An aspartate on a loop of Corynebacterium dUTP diphosphatase, flanked by glycine and threonine, brings a negative charge to the site approached by this antibody Fv. Every structure and binding effect described here came from prediction rather than laboratory testing.

Target: MQANLPTNYAHARRQGDAGLDLRAAGDTPHHIPAGAIRIIPTEITGEMLNLDPQHVALVCPRSGLAARGITVANSPGIIDAGYTGIIQVIIKNQGYSSFRVTPGDRIAQLLIMPHLGAQYFGDGTGERGTQSLGSSGLE

Starting Fv: VH: EVKLQESGGGLVQPGGSLKLSCATSGFTFSESYMYWVRQTPEKRLEWVAYILLDGGIAYYPDTVKGRFTISRDNAKNTLYLQMSRLKSEDTAMYYCARRPLGSYMDYWGQGTTVTVSS VL: DIVLTQSPSSLSASLGDTITITCHASQNIDDYLSWYQQKPGNIPKLLIYKASNLQTGVPSRFSGSGSGTGFTLTISSLQPEDIATYYCQQSYEYPLTFGGGTKLEIK

The two are predicted to dock like this:
Amino acid sequence: MQANLPTNYAHARRQGDAGLDLRAAGDTPHHIPAGAIRIIPTEITGEMLNLDPQHVALVCPRSGLAARGITVANSPGIIDAGYTGIIQVIIKNQGYSSFRVTPGDRIAQLLIMPHLGAQYFGDGTGERGTQSLGSSGLE
Amino acid sequence: EVKLQESGGGLVQPGGSLKLSCATSGFTFSESYMYWVRQTPEKRLEWVAYILLDGGIAYYPDTVKGRFTISRDNAKNTLYLQMSRLKSEDTAMYYCARRPLGSYMDYWGQGTTVTVSS
Amino acid sequence: DIVLTQSPSSLSASLGDTITITCHASQNIDDYLSWYQQKPGNIPKLLIYKASNLQTGVPSRFSGSGSGTGFTLTISSLQPEDIATYYCQQSYEYPLTFGGGTKLEIK
């Protein structure tokens, strides 16, 4: 099985890399003040990933950004099979100065992993669809 | 060849509704940001809506927010603009426009005219 | 919203002239400014993106400069086909906005 990535994504990866860089979507920059959290849409969708139920995608920080205090607030962010919407990154600026995301910047990375969820917890029957960011609630 | 063809314009009364379509071909639609721009009779250009790749995230100026909805059908390579509660100031030529991922190039269609008059 | 003010609103010049058009932004927009050309009877076309980068196929007599709040489009060696209205457009933040346009005529 294979993801259906945007045209230039495959050739941008180096041989042996485990992760896929996630790039900020849209035409406008994002300014993230010190201490702030911002939700940044990316150029990758769950539909493009085409995950099977035995795999999960993890949204992880990039080391260069993490060294500058820029991290993924919910790392690793969980992208379940069946999610088809835009993958969004919850960026936290833990630094002391403003951070700027320019369109196309690599703001996180995506790792695909096998998982044992159904084996240990049983199969789910609900649909995920395009819901994201707190769709499961606190109940 | 990149083609964008708008349709669905026409004459409508104030308060009315209209749905514009933009049929596209010659490029990977699902890898393009799409938007609508209008040109008023006074030749002013106004951006009216912008949509990301899957249609789940869209942006609007306050002048149309709540009245206009941009959407896309990637399976049909088609962009839409649903307009409601139309006002005389919405009278314009409406262009469908495309911006590919990783590019600042944009491509505009030929436009469709919307006239709102009582 | 970011307001873009173009100057002049219209301009008349001779073939071979060098002309400039300015665009002033109501706040800092870094270099997130584009220039469009709309020839009579035609749709607008992108000339310059990110303040100074020429779009593919645009003649080198067009150039753009500026950052922050002040931007300039320069056309050297003016040609008959340069008769058009020129618009600036910012992409620093939503809503995206256009300048009011500058109509260029050849006298």

Numbering is sequential along each chain. Heavy and light denote antibody residues. Each variant was built on and compared with the baseline, the best design up to that point.

## Heavy Y33 and I57

Predicted affinity for the heavy Y33→F/I57→R variant fell sharply, and no reliable pose emerged. In CDR-H1, heavy Y33 had rested on target A25 and G26, hydrogen-bonding to the G26 backbone. In CDR-H2, heavy I57 had met target P41, I86 and Q88. Either losing the hydroxyl or charging that largely nonpolar patch could have been responsible.

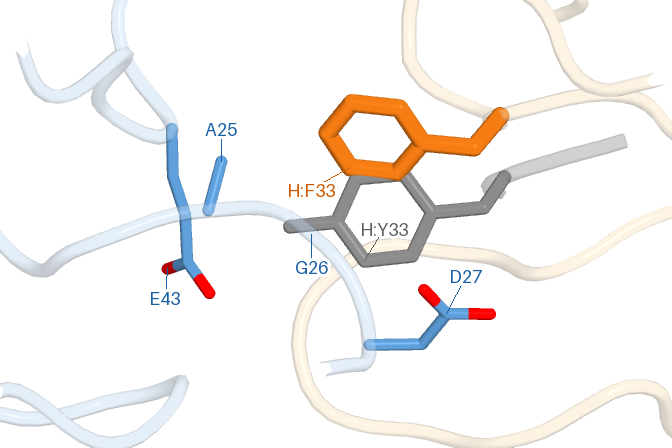
Heavy Y33→F beside target A25, G26 and D27, with the old side chain gray, the new orange and the target blue. Only one of the repeated predictions is pictured each time, with dashes for its possible hydrogen bonds; a bond that most other predictions lack is treated as absent in the text.

## Heavy Y50

The short version for heavy Y50→F: likely better binding. This CDR-H2 tyrosine had hydrogen-bonded to target D27. Phenylalanine lay against target G26 and D27, while heavy Y35 gained a hydrogen bond to D27. Removing one hydroxyl apparently admitted a better-placed one. Light Y32 also switched its hydrogen bond from target R100 to T102. This became the baseline.

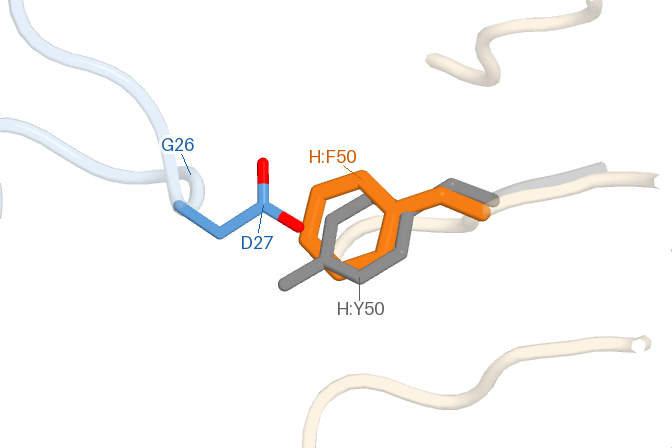
Heavy Y50→F beside target G26 and D27.

## Heavy L101 and light Y32

When heavy L101→F/light Y32→H was modeled, the complex was greatly destabilized, leaving its pose uncertain. The CDR-H3 leucine had touched target P6 and E43, and the CDR-L1 tyrosine target P29 and T102. Phenylalanine may have been too bulky, or histidine a poorer cover for proline.

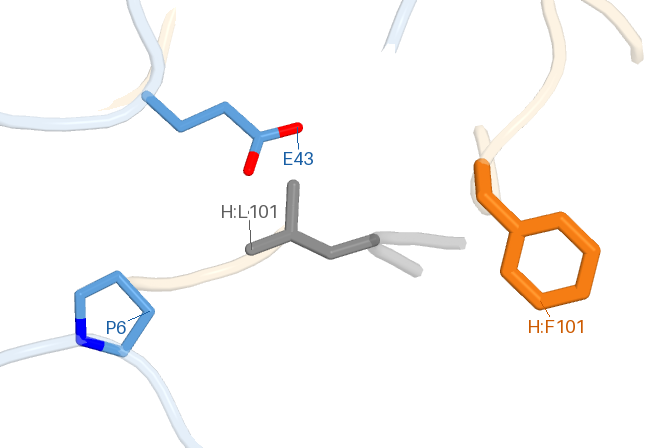
Heavy L101→F near target P6 and E43, overlaid on the earlier pose.

## Heavy F50 and light Y94

Heavy F50→Y/light Y94→L likely made the antibody a much looser binder, with no dependable pose. It restored the hydroxyl beside target D27 and removed a CDR-L3 ring from target T28. Their effects could not be separated.

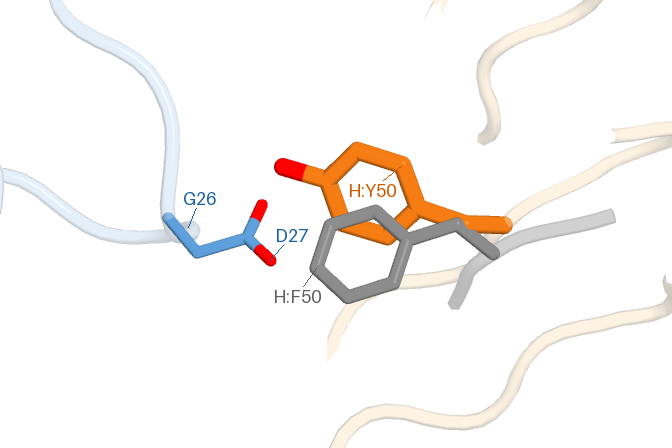
Heavy F50→Y beside target G26 and D27.

## Light Y32 and E93

Predicted binding rose with light Y32→F/E93→T. Light F32 kept the ring against target P29 and replaced the hydrogen bond to T102 with packing. Light 93 only grazed target T28 either way, though threonine removed a negative charge from a loop near target D27. Either mutation could have helped, and both entered the baseline.

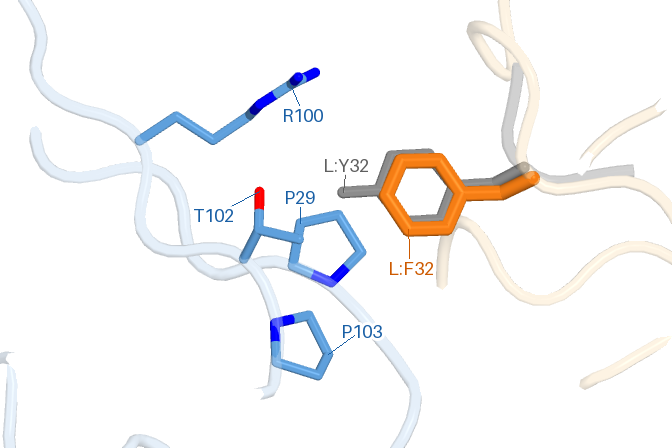
Light Y32→F near target P29, R100, T102 and P103.

## Heavy F50

Predicted affinity for the heavy F50→Y variant dropped steeply. The ring still met target G26 and D27, but heavy Y35 lost hold of D27, and light Y92 lost its hydrogen bond to target H31. Tested alone, the hydroxyl seemed to displace a more useful neighbor.

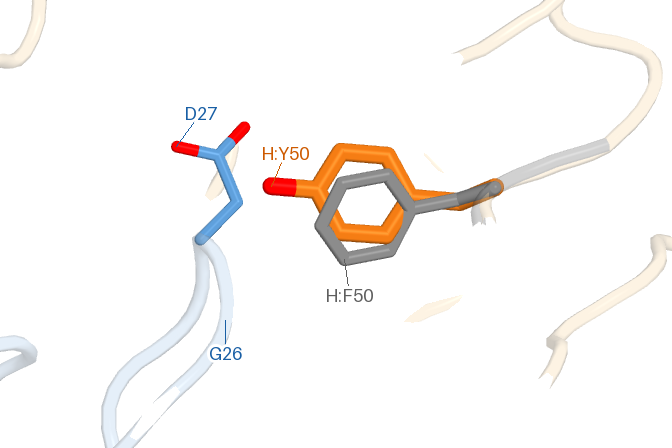
Heavy F50→Y against target G26 and D27.

## Light S91 and Y94

The short version for light S91→T/Y94→D: likely much worse binding. Light 91 remained at the fringe of target D27 to P29. Light Y94, by then hydrogen-bonded to target D27 and resting on T28, gave way to a carboxylate near D27. Uncompensated repulsion was a plausible cause.

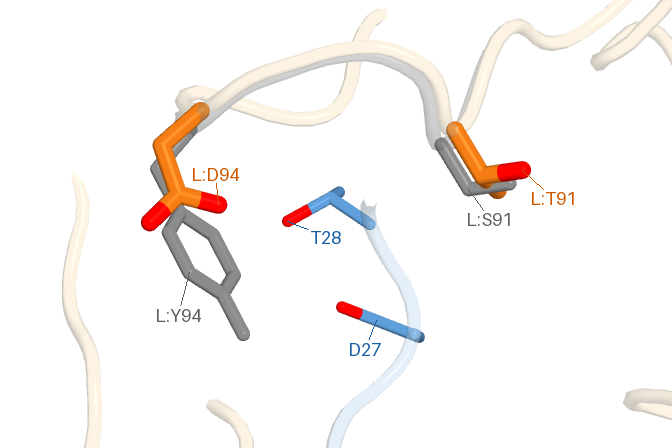
Light S91→T/Y94→D near target D27 and T28.

## Heavy E31

When heavy E31→Q was modeled, the complex was destabilized. Glutamine preserved this CDR-H1 position's packing on target P6 but lost its hydrogen bonds to the T7 backbone and side chain. A carboxylate accepts hydrogen bonds through either oxygen, which probably suited that site better than an amide.

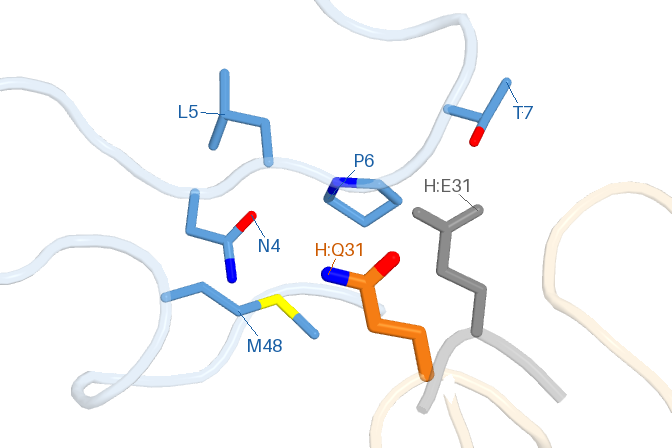
Heavy E31→Q near target L5, P6 and T7.

## Heavy Y33 and F50

Heavy Y33→W/F50→Y likely loosened binding greatly, and the pose was unresolved. Tryptophan replaced the hydroxyl reaching the target G26 backbone with a larger ring system. Because heavy F50→Y was costly alone, this revealed little about tryptophan.

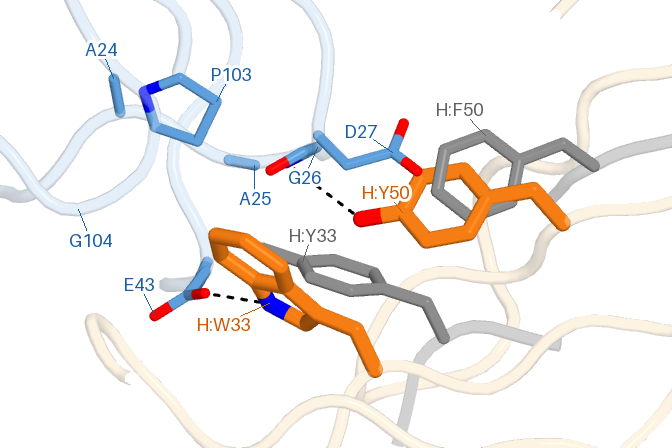
Heavy Y33→W/F50→Y near target A25, G26 and D27.

## Light Y94 and L96

Given light Y94→D/L96→K, predicted binding rose. In CDR-L3, leucine had scarcely reached target D27, whereas lysine packed against it and formed a salt bridge. Light S91 gained a hydrogen bond to the D27 backbone. Light D94 still sat near that like charge, so lysine plausibly offset the repulsion, although neither mutation was tested alone. Both joined the baseline.

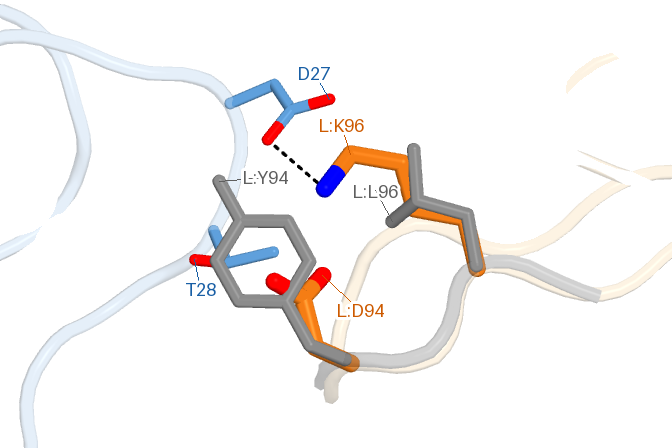
Light Y94→D/L96→K near target D27 and T28.

## Heavy G102 and light S91

Predicted affinity for the heavy G102→W/light S91→T variant stayed about the same. Tryptophan reached from CDR-H3 to target Y9 and R23, where glycine had made no stable contact. Threonine kept serine's hold on target D27 and added a backbone hydrogen bond to T28. The extra contacts brought no evident gain, and the baseline stood.

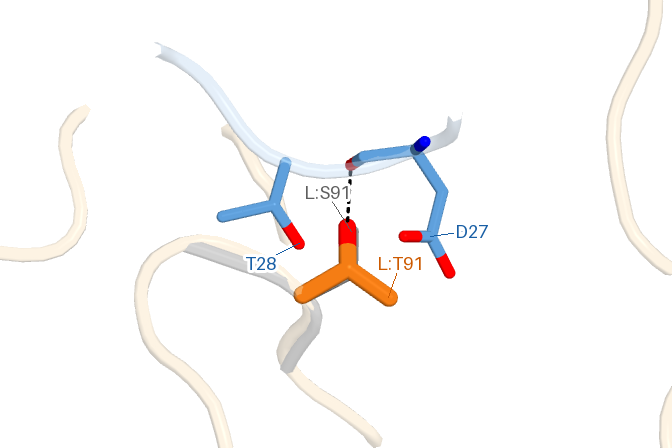
Light S91→T beside target D27 and T28.

## Heavy L101

The short version for heavy L101→Q: likely worse binding. Glutamine still touched target E43 but lost P6, while heavy L52 slipped off target A25. Leucine's branched hydrocarbon probably matched the proline ring better than a polar amide did.

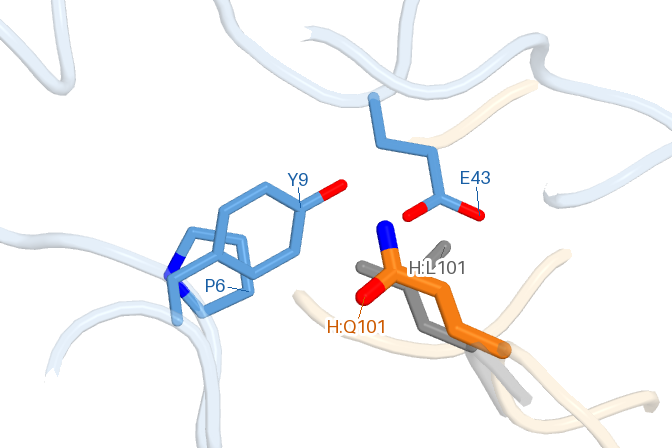
Heavy L101→Q near target P6, Y9 and E43.

## Heavy S30 and light K96

When heavy S30→A/light K96→A was modeled, the complex was severely destabilized and could not be placed reliably. Heavy S30 had made no lasting target contact, so suspicion fell on losing lysine's salt bridge to target D27, which would also leave light D94 uncompensated.

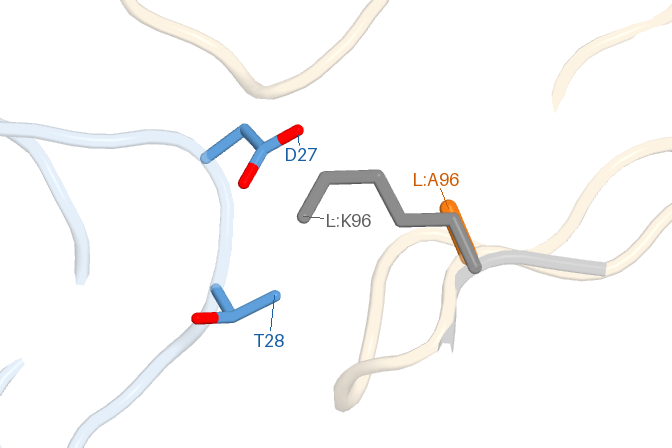
Light K96→A near target D27 and T28, overlaid on the earlier pose.

## Heavy Y35 and R99

Heavy Y35→Q/R99→F likely made the antibody a looser binder. The shorter glutamine lost tyrosine's packing and hydrogen bond at target D27. In CDR-H3, phenylalanine touched D27 as arginine had, but without a complementary charge. Light S91 also lost contact. Both mutations plausibly deprived the aspartate of polar support.

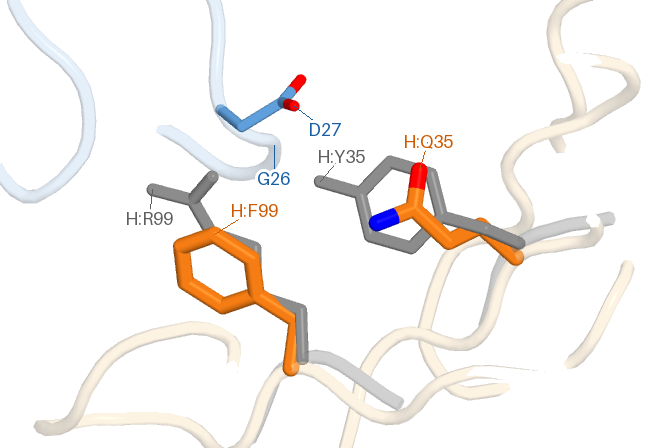
Heavy Y35→Q/R99→F near target G26 and D27.

## Light F32 and Y92

Predicted binding dropped heavily with light F32→Y/Y92→E, and no trustworthy pose remained. Light F32 had covered target P29 and P103, and light Y92 target P29 and H31. Earlier baselines had accommodated light Y32, making the exchange of a ring for a charge at light 92 the likelier cause.

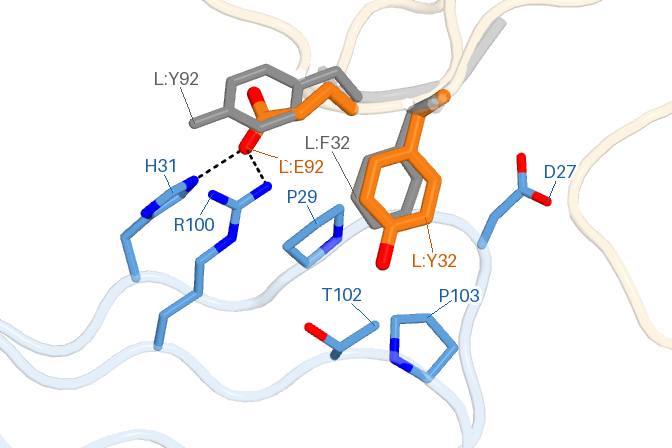
Light F32→Y/Y92→E near target P29, H31 and P103.

## Heavy L101 and light Y92

Predicted affinity for the heavy L101→D/light Y92→L variant fell sharply, without a clear pose. Aspartate put a negative charge where leucine had met target P6 and acidic E43. Light L92 lacked the flat ring that had covered target P29 and H31. Either could have hurt.

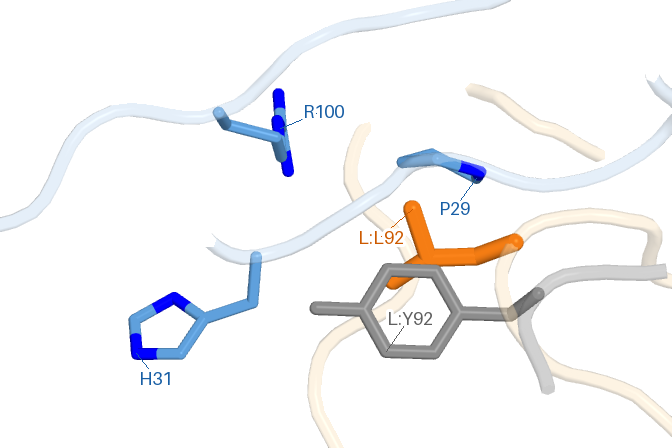
Light Y92→L near target P29, H31 and R100.

## Heavy D54 and R99

The short version for heavy D54→Y/R99→K: likely no change. In CDR-H2, tyrosine traded aspartate's contacts with target G85 and I86, including a hydrogen bond to the I86 backbone, for packing on T45. Lysine kept arginine's charge and its contact with target D27. Losses and gains may have balanced, and the baseline stayed.

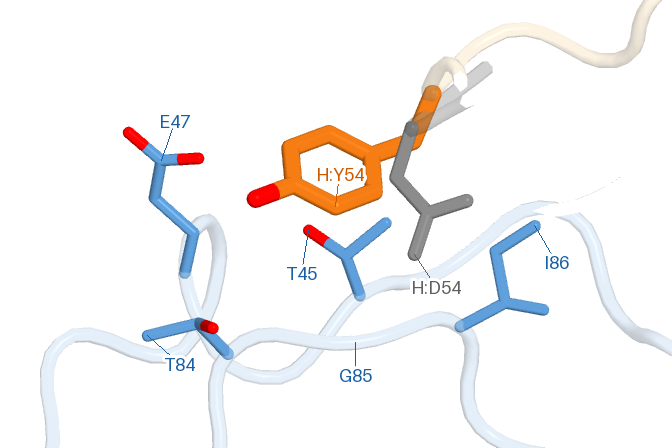
Heavy D54→Y near target T45, G85 and I86.

## What the target favors

The best design carried heavy Y50→F and light Y32→F/E93→T/Y94→D/L96→K. It had a confidently modeled interface and far better predicted binding than the start.

Final Fv: VH: EVKLQESGGGLVQPGGSLKLSCATSGFTFSESYMYWVRQTPEKRLEWVAFILLDGGIAYYPDTVKGRFTISRDNAKNTLYLQMSRLKSEDTAMYYCARRPLGSYMDYWGQGTTVTVSS VL: DIVLTQSPSSLSASLGDTITITCHASQNIDDFLSWYQQKPGNIPKLLIYKASNLQTGVPSRFSGSGSGTGFTLTISSLQPEDIATYYCQQSYTDPKTFGGGTKLEIK

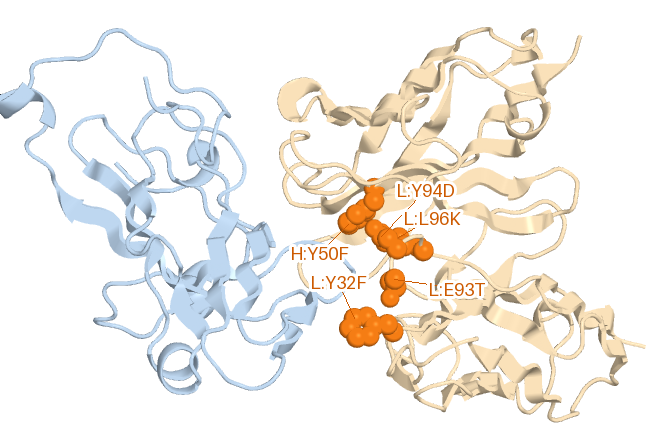
The final complex, with the target pale blue, the antibody pale orange and the side chains changed from the start as orange spheres.

The predictions favored surrounding target D27 with well-placed partners: a tyrosine hydroxyl at heavy 35, a lysine at light 96 and a hydroxyl-free ring at heavy 50. A small hydroxyl side chain at light 91 and a basic one at heavy 99 accompanied them. At target P6 and T7, the preference was for leucine at heavy 101 and glutamate at heavy 31.

On evidence from paired mutations, the predictions also favored aromatic rings at light 32 and 92 around target P29, tyrosine at heavy 33 against G26, and nonpolar contact from heavy 57 with I86. Heavy 54 and 102 appeared more permissive. The changes to avoid were restoring the heavy 50 hydroxyl, making heavy 101 polar, neutralizing heavy 31, and placing an acid at light 94 without a compensating positive charge.